The surface this nanobody covers, on an SprT-like domain-containing protein from Maribacter sp., combines an exposed loop, a strand and nearby helical residues, with greasy side chains set among polar ones. Every structure here is computed, and every statement about binding is inferred from those models rather than measured.

Target sequence: MKKKKIDIPIYGGDLTIYHSKTLKYVRKKHKLVSTNGFDAITFRTYAKNGYARYYLAFKKDVDAGIIAHEALHIVSFIFQDYKIKFQLKNDEPQCYLLEWIVKQVHEFIDEK

Starting nanobody: QVQLQESGGGLVQAGGSLRLSCAASGNTSGINFMGWYRQAPGKERELVAGIFSHGGTLYADSVKGRFTISRDNAKNTVYLQMNSLKPEDTAVYYCAVSRTGNIFVPGDEHYWGQGTQVTVSS

Computed backbone of the complex, before any changes:
Amino acid sequence: MKKKKIDIPIYGGDLTIYHSKTLKYVRKKHKLVSTNGFDAITFRTYAKNGYARYYLAFKKDVDAGIIAHEALHIVSFIFQDYKIKFQLKNDEPQCYLLEWIVKQVHEFIDEK
Amino acid sequence: QVQLQESGGGLVQAGGSLRLSCAASGNTSGINFMGWYRQAPGKERELVAGIFSHGGTLYADSVKGRFTISRDNAKNTVYLQMNSLKPEDTAVYYCAVSRTGNIFVPGDEHYWGQGTQVTVSS
Repeated sequence: MKKKKIDIPIYGGDLTIYHSKTLKYVRKKHKLVSTNGFDAITFRTYAKNGYARYYLAFKKDVDAGIIAHEALHIVSFIFQDYKIKFQLKNDEPQCYLLEWIVKQVHEFIDEK
Repeated sequence: QVQLQESGGGLVQAGGSLRLSCAASGNTSGINFMGWYRQAPGKERELVAGIFSHGGTLYADSVKGRFTISRDNAKNTVYLQMNSLKPEDTAVYYCAVSRTGNIFVPGDEHYWGQGTQVTVSS
């Protein structure tokens, strides 16, 4: 099981990425429910002072489509927390944030 | 408060199809996630499929390719098309909604329907 914690640029909070053969450790550590039958999950918690912690956890053999799918959930959580609406006319903020998250996941998977 | 009304359950032979519907009423502003859970006797309630306000979908592995979730935001209604049904799909199916979409953390699933029985005979 590998994990990495990264500070989120611009918005705040941090992102923890888990990469493992199973989601068992993540389910137990974070007391998650209803996770059976999923290859990847996204969730959010808050510290006592309101500091947001975002989580992306996936199995070793997920593809790029699954990674992008879960990364979009992280963008959605961040935009909820900072009261930012997804906009069709000006989509660059969500696009850049999504690009950054996907890059962090790929760099993490490739780390030695 | 949010009120949830499920419909579409029943008895069907293996290989058959059913379509579940769930209409939300009351204070429906800010609903992010609408989804379906199921619970067989003596088992834990499990997430089957869900759809987020931004259109993203989520399916349990056991139903991928057989079940399709969809949502009509104007009617605050979620649908579950269940094809190629198996006896293992037999359960009470519950509609649920969440305002945050943080569905794996306990306490986020704020509103539940009363459930509708789906029985798949072999």

Numbering runs sequentially along each chain, not by an antibody scheme. Initially, the binder's CDR3 loop lies against target residues including V33, F38 and F43, while CDR2 reaches target H69, H73 and F86. Each candidate carries mutations in the binder and is compared with the incumbent, the best design so far.

## Candidate 1

Problem: G56M alters CDR2, and V105Y and E109G alter CDR3. Only V105 has a steady contact, with target F43. What do the three do together?

Solution: They are predicted to strengthen binding, and all are carried forward. Y105 touches target L32 and T45 as well as F43, plausibly because its ring spans more surface; M56 and G109 make no steady contact.

The interface also shifts. In the binder's framework, Y37 meets target V33, E44 forms a salt bridge with target R27, and R45 makes a backbone hydrogen bond with target S34. Binder F52, T57 and D61 lose contacts with target H73, H69 and G37, respectively. No single mutation can take the credit.

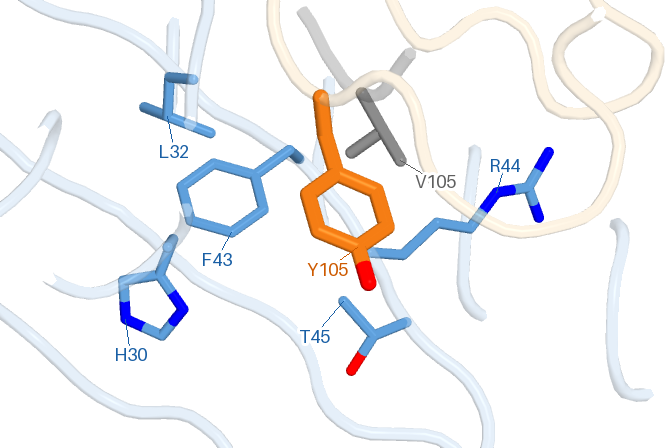
V105Y near target L32, F43 and T45, with the old side chain gray, the new one orange and target residues blue. These views use one predicted model apiece and draw its polar contacts as dashes; a bond that most other predictions lack is treated as absent in the text.

## Candidate 2

Problem: F104L and P106K both fall in CDR3. F104 rests against target L32, V33, T35, F38 and I41, sharing a backbone hydrogen bond with V33, while P106 grazes target K31, L32 and V33. How does the pair fare?

Solution: Predicted affinity decreases sharply, and the complex cannot be modelled reliably. Losing the ring or the proline's rigidity could be responsible.

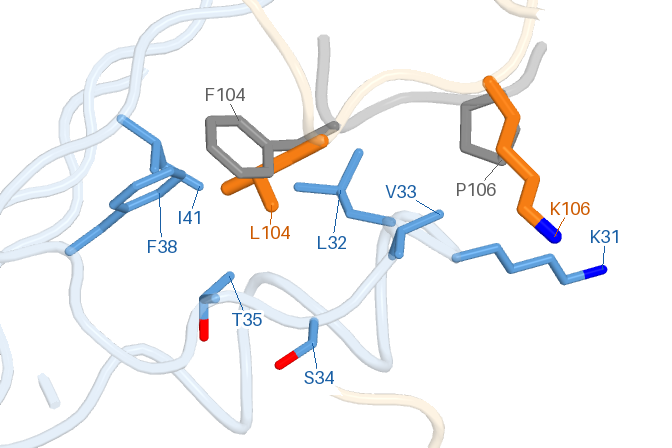
F104L and P106K beside target K31, V33 and F38.

## Candidate 3

Problem: F104S puts a small polar side chain where the ring touches five target residues. What follows?

Solution: This is expected to be a much weaker binder, with no dependable placement on the target. Serine probably leaves the largely hydrophobic patch uncovered.

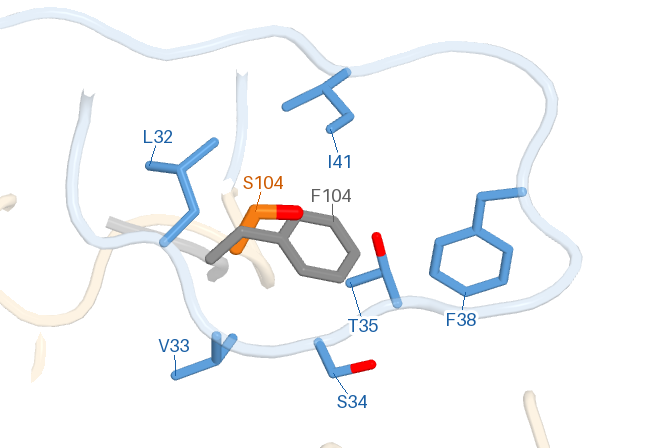
F104S with target V33, F38 and I41.

## Candidate 4

Problem: Y105R exchanges the CDR3 tyrosine lying on target L32, F43 and T45 for a long, positive side chain. How does binding respond?

Solution: The candidate comes out far behind in the prediction, its binding mode unresolved. A flexible, charged group likely suits these uncharged neighbours less well than a ring.

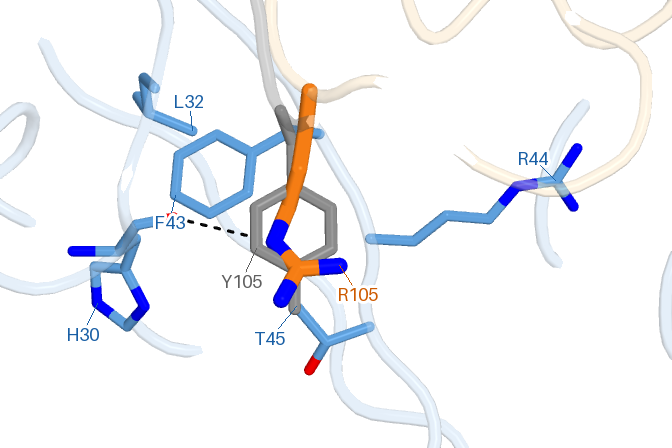
Y105R near target L32, F43 and T45.

## Candidate 5

Problem: N102L replaces a CDR3 asparagine that touches target F43 and hydrogen-bonds to the backbone of target R44. What does a nonpolar residue of similar size do?

Solution: It is predicted to weaken binding greatly, and no trustworthy arrangement emerges. Leucine's side chain cannot form that hydrogen bond, which may explain the loss.

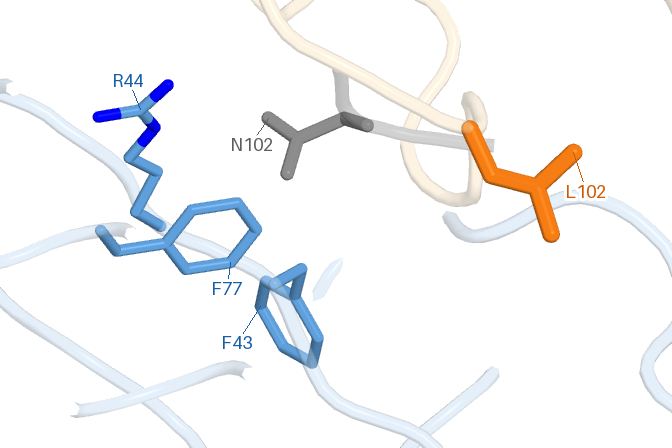
N102L laid onto the incumbent's pose, with target F43, R44 and F77.

## Candidate 6

Problem: T100S and Y105D change CDR3. The backbone of T100 hydrogen-bonds to target R44, and Y105 covers target L32, F43 and T45. What is their joint effect?

Solution: Predicted affinity falls steeply, and the binder's position becomes uncertain. A short, charged aspartate on a greasy surface is the likelier cause, though the serine may contribute.

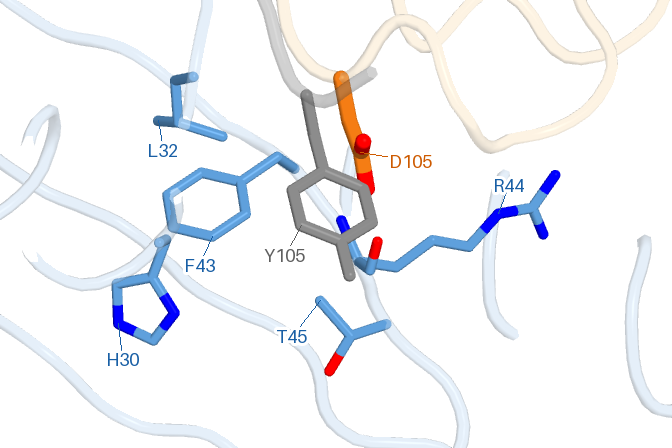
Y105D beside target L32, F43 and T45.

## Candidate 7

Problem: Y105I offers target L32, F43 and T45 a branched hydrocarbon in place of tyrosine. How does it compare?

Solution: A far weaker binder is expected, without a reliable model of the complex. Hydrophobicity alone seems insufficient, so the ring's reach or its hydroxyl may matter.

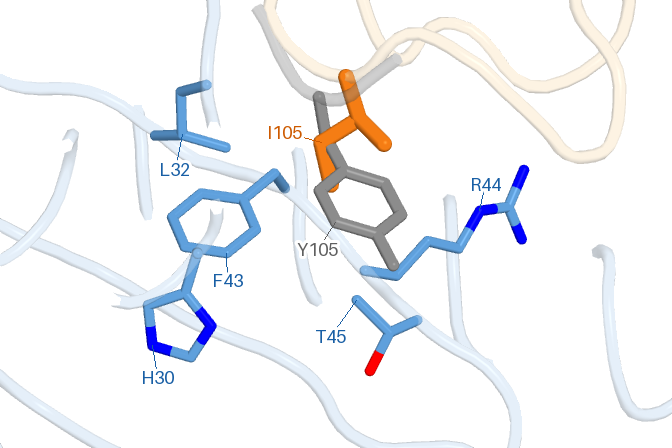
Y105I with target L32, F43 and T45.

## Candidate 8

Problem: T100V and F104V place valines at the backbone link to target R44 and on the patch around target V33 and F38. What happens?

Solution: The pair lands well behind the incumbent in the prediction, by a large margin, and finds no convincing fit. Valine is probably too short for position 104; the effect at 100 cannot be separated.

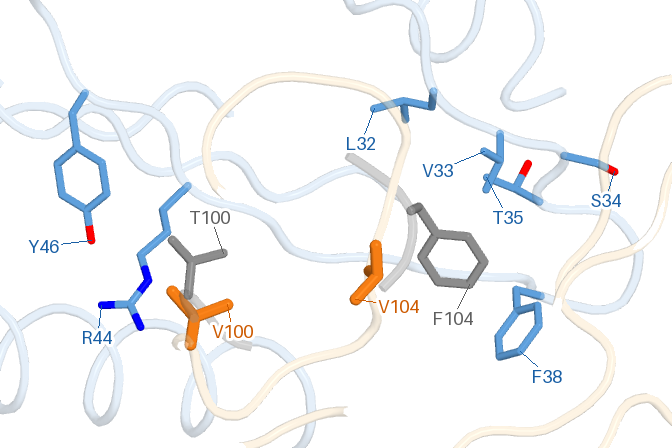
F104V and T100V laid onto the incumbent's pose, near target V33, F38 and R44.

## Candidate 9

Problem: F104N makes the residue on target V33, F38 and I41 polar, while P106Y puts a ring where proline brushes target K31, L32 and V33. What results?

Solution: Binding is predicted to weaken severely, with the docking left in doubt. A ring at 106 apparently does not compensate for losing one at 104, and could itself be harmful.

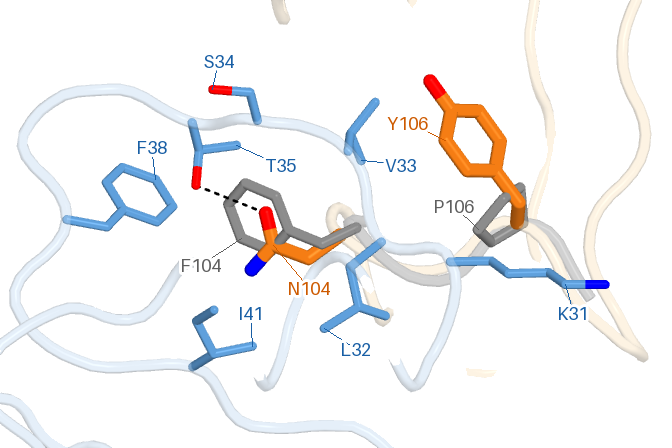
F104N and P106Y near target K31, V33, F38 and I41.

## Candidate 10

Problem: F104L now comes alone, replacing the ring on target L32, V33, T35, F38 and I41. How does it do with P106 in place?

Solution: Again predicted affinity decreases greatly, and no dependable complex appears. The leucine alone is enough for a large loss, suggesting that this patch favors phenylalanine's size and flat shape.

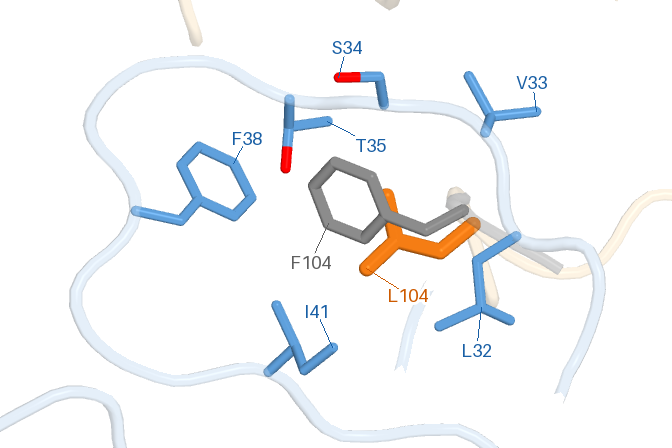
F104L with target V33, F38 and I41.

## Candidate 11

Problem: D108P changes a CDR3 residue with no steady target contact. What does it do?

Solution: It is predicted to strengthen binding and joins the incumbent. P108 has no steady contact either, so contacts do not explain the gain. Proline might stiffen the loop in a useful shape.

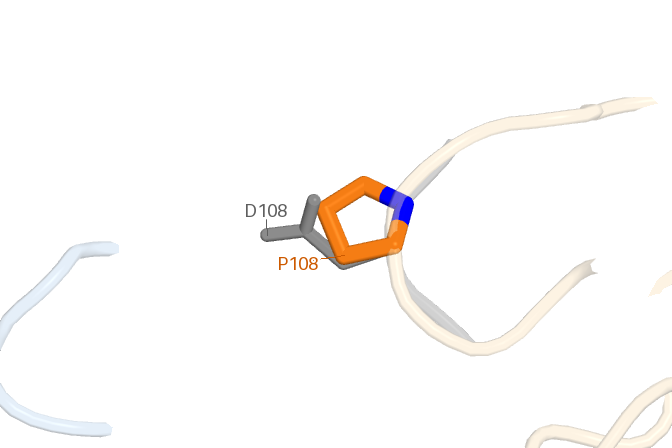
D108P, with no target residue close enough to draw.

## Candidate 12

Problem: N32L alters a CDR1 residue that skims target R44 and Q80, and H110F a CDR3 residue without steady target contact. How do they fare?

Solution: The candidate comes out ahead in the prediction, and both mutations stay. Binder L32 still only skims the same residues, F110 gains no steady contact, and F104 loses touch with target L32. Neither the reason nor each mutation's share is clear.

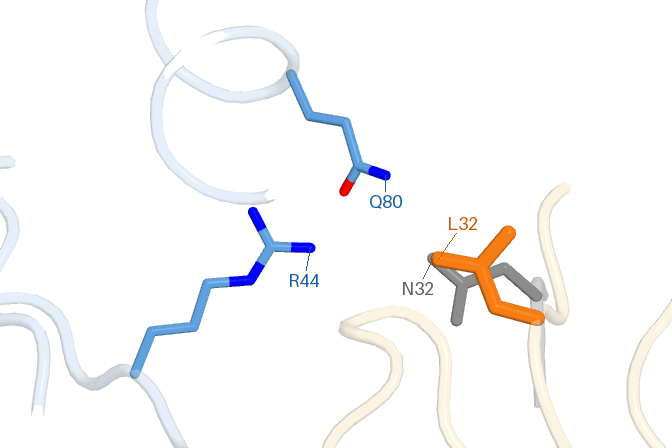
N32L beside target R44 and Q80.

## Candidate 13

Problem: F104L and P106K are applied to the new incumbent. Here F104 contacts target V33, T35, F38 and I41, and P106 lightly meets target K31, L32 and V33. What happens in this setting?

Solution: The result is expected to be a much weaker binder, though this time its contacts can be read. L104 keeps the backbone bond to target V33 and touches V33 and F38, but loses T35 and I41. K106 lies against target K31 and V33. Reduced coverage at 104 probably hurts, and the adjacent lysines may repel.

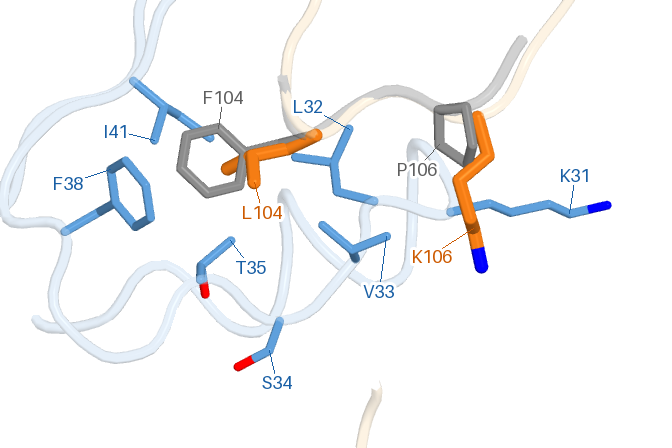
F104L and P106K with target K31, V33, T35, F38 and I41.

## Candidate 14

Problem: H54D puts an acid in CDR2. The histidine touched target F86 at the start but now has no steady contact. What is the effect?

Solution: Predicted affinity increases, and the mutation is kept. D54 makes no steady contact, leaving the gain unexplained, although long-range attraction to this lysine-rich target is conceivable.

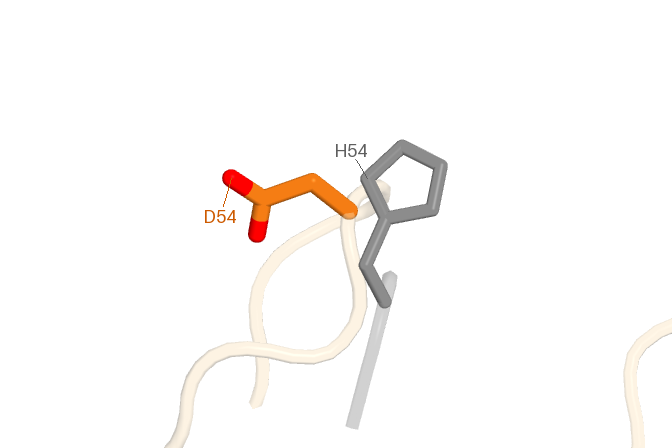
H54D, with no target residue near enough to show.

## Candidate 15

Problem: Y105T keeps a hydroxyl but removes the ring that spans target L32, F43 and T45. How does it compare?

Solution: It is predicted to weaken binding substantially. T105 touches only target L32, so lost reach toward F43 and T45 is the likely cause.

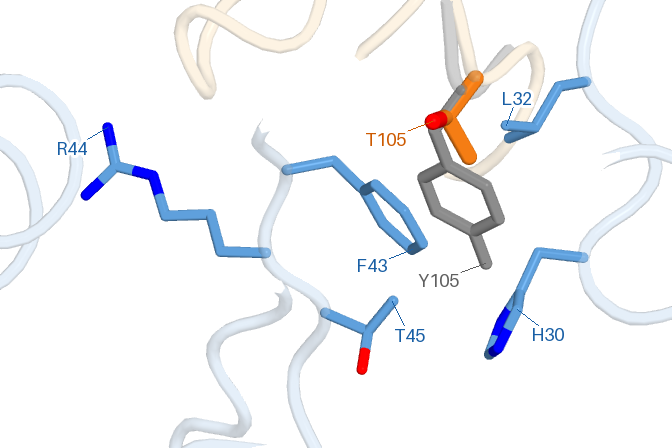
Y105T near target L32, F43 and T45.

## Candidate 16

Problem: S29F adds a ring at a CDR1 position with no steady target contact. What follows?

Solution: Predicted affinity is essentially unchanged, and the incumbent keeps its serine. F29 finds no steady partner, so the ring presumably adds nothing to the interface.

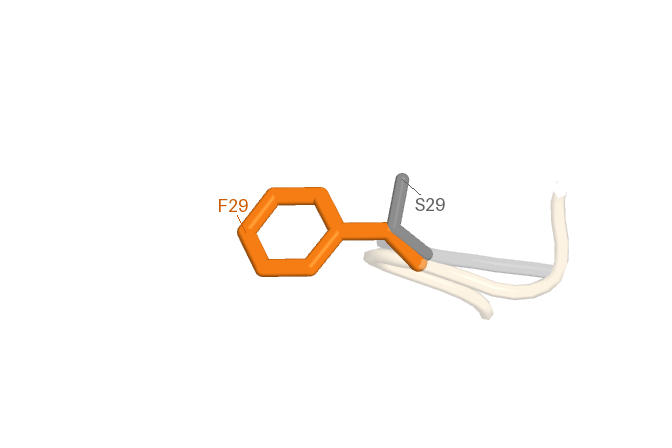
S29F, with no target residue in drawing range.

## Candidate 17

Problem: F104T shortens the side chain that, in the current incumbent, touches target L32, V33, T35, F38 and I41. How does threonine do?

Solution: It comes out far behind in the prediction. T104 retains target V33, backbone bond included, and T35, but loses L32, F38 and I41. Binder E46 and L47 gain contacts with target S34, which apparently cannot replace the hydrophobic packing.

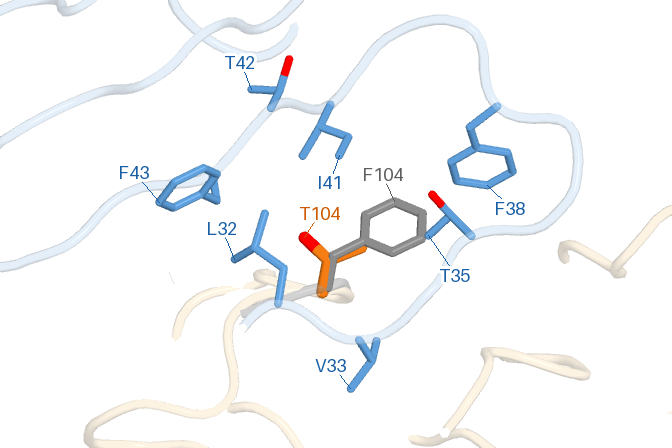
F104T with target L32, V33, T35, F38 and I41.

## What the target favors

The best design is candidate 14, carrying N32L, H54D, G56M, V105Y, D108P, E109G and H110F. It has a confidently modelled interface and is expected to be a much stronger binder than the start.

Final nanobody: QVQLQESGGGLVQAGGSLRLSCAASGNTSGILFMGWYRQAPGKERELVAGIFSDGMTLYADSVKGRFTISRDNAKNTVYLQMNSLKPEDTAVYYCAVSRTGNIFYPGPGFYWGQGTQVTVSS

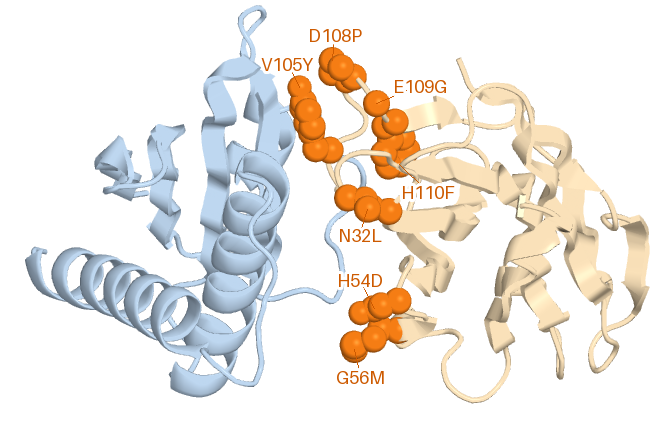
The final complex, with the target pale blue, the binder pale orange and side chains that differ from the start as orange spheres.

The predictions favor two adjacent aromatic residues in CDR3: phenylalanine at 104, covering target L32, V33, T35, F38 and I41, and tyrosine at 105, spanning target L32, F43 and T45. They also favor asparagine at 102, whose polar side chain bonds to the backbone of target R44. Binder T100 adds a backbone bond to that arginine, though neither it nor P106 is tested alone.

Around this core, binder Y37 and W112 meet target V33, and binder L58 meets target F38. Binder E44 pairs with target R27, and binder R45 bonds backbone to backbone with target S34. None of these is varied.

Predicted gains can also come from positions with little or no contact, as with P108 and D54. What the models disfavor is a nonpolar leucine at 102, or giving up either ring at 104 or 105 for an aliphatic, polar or charged side chain.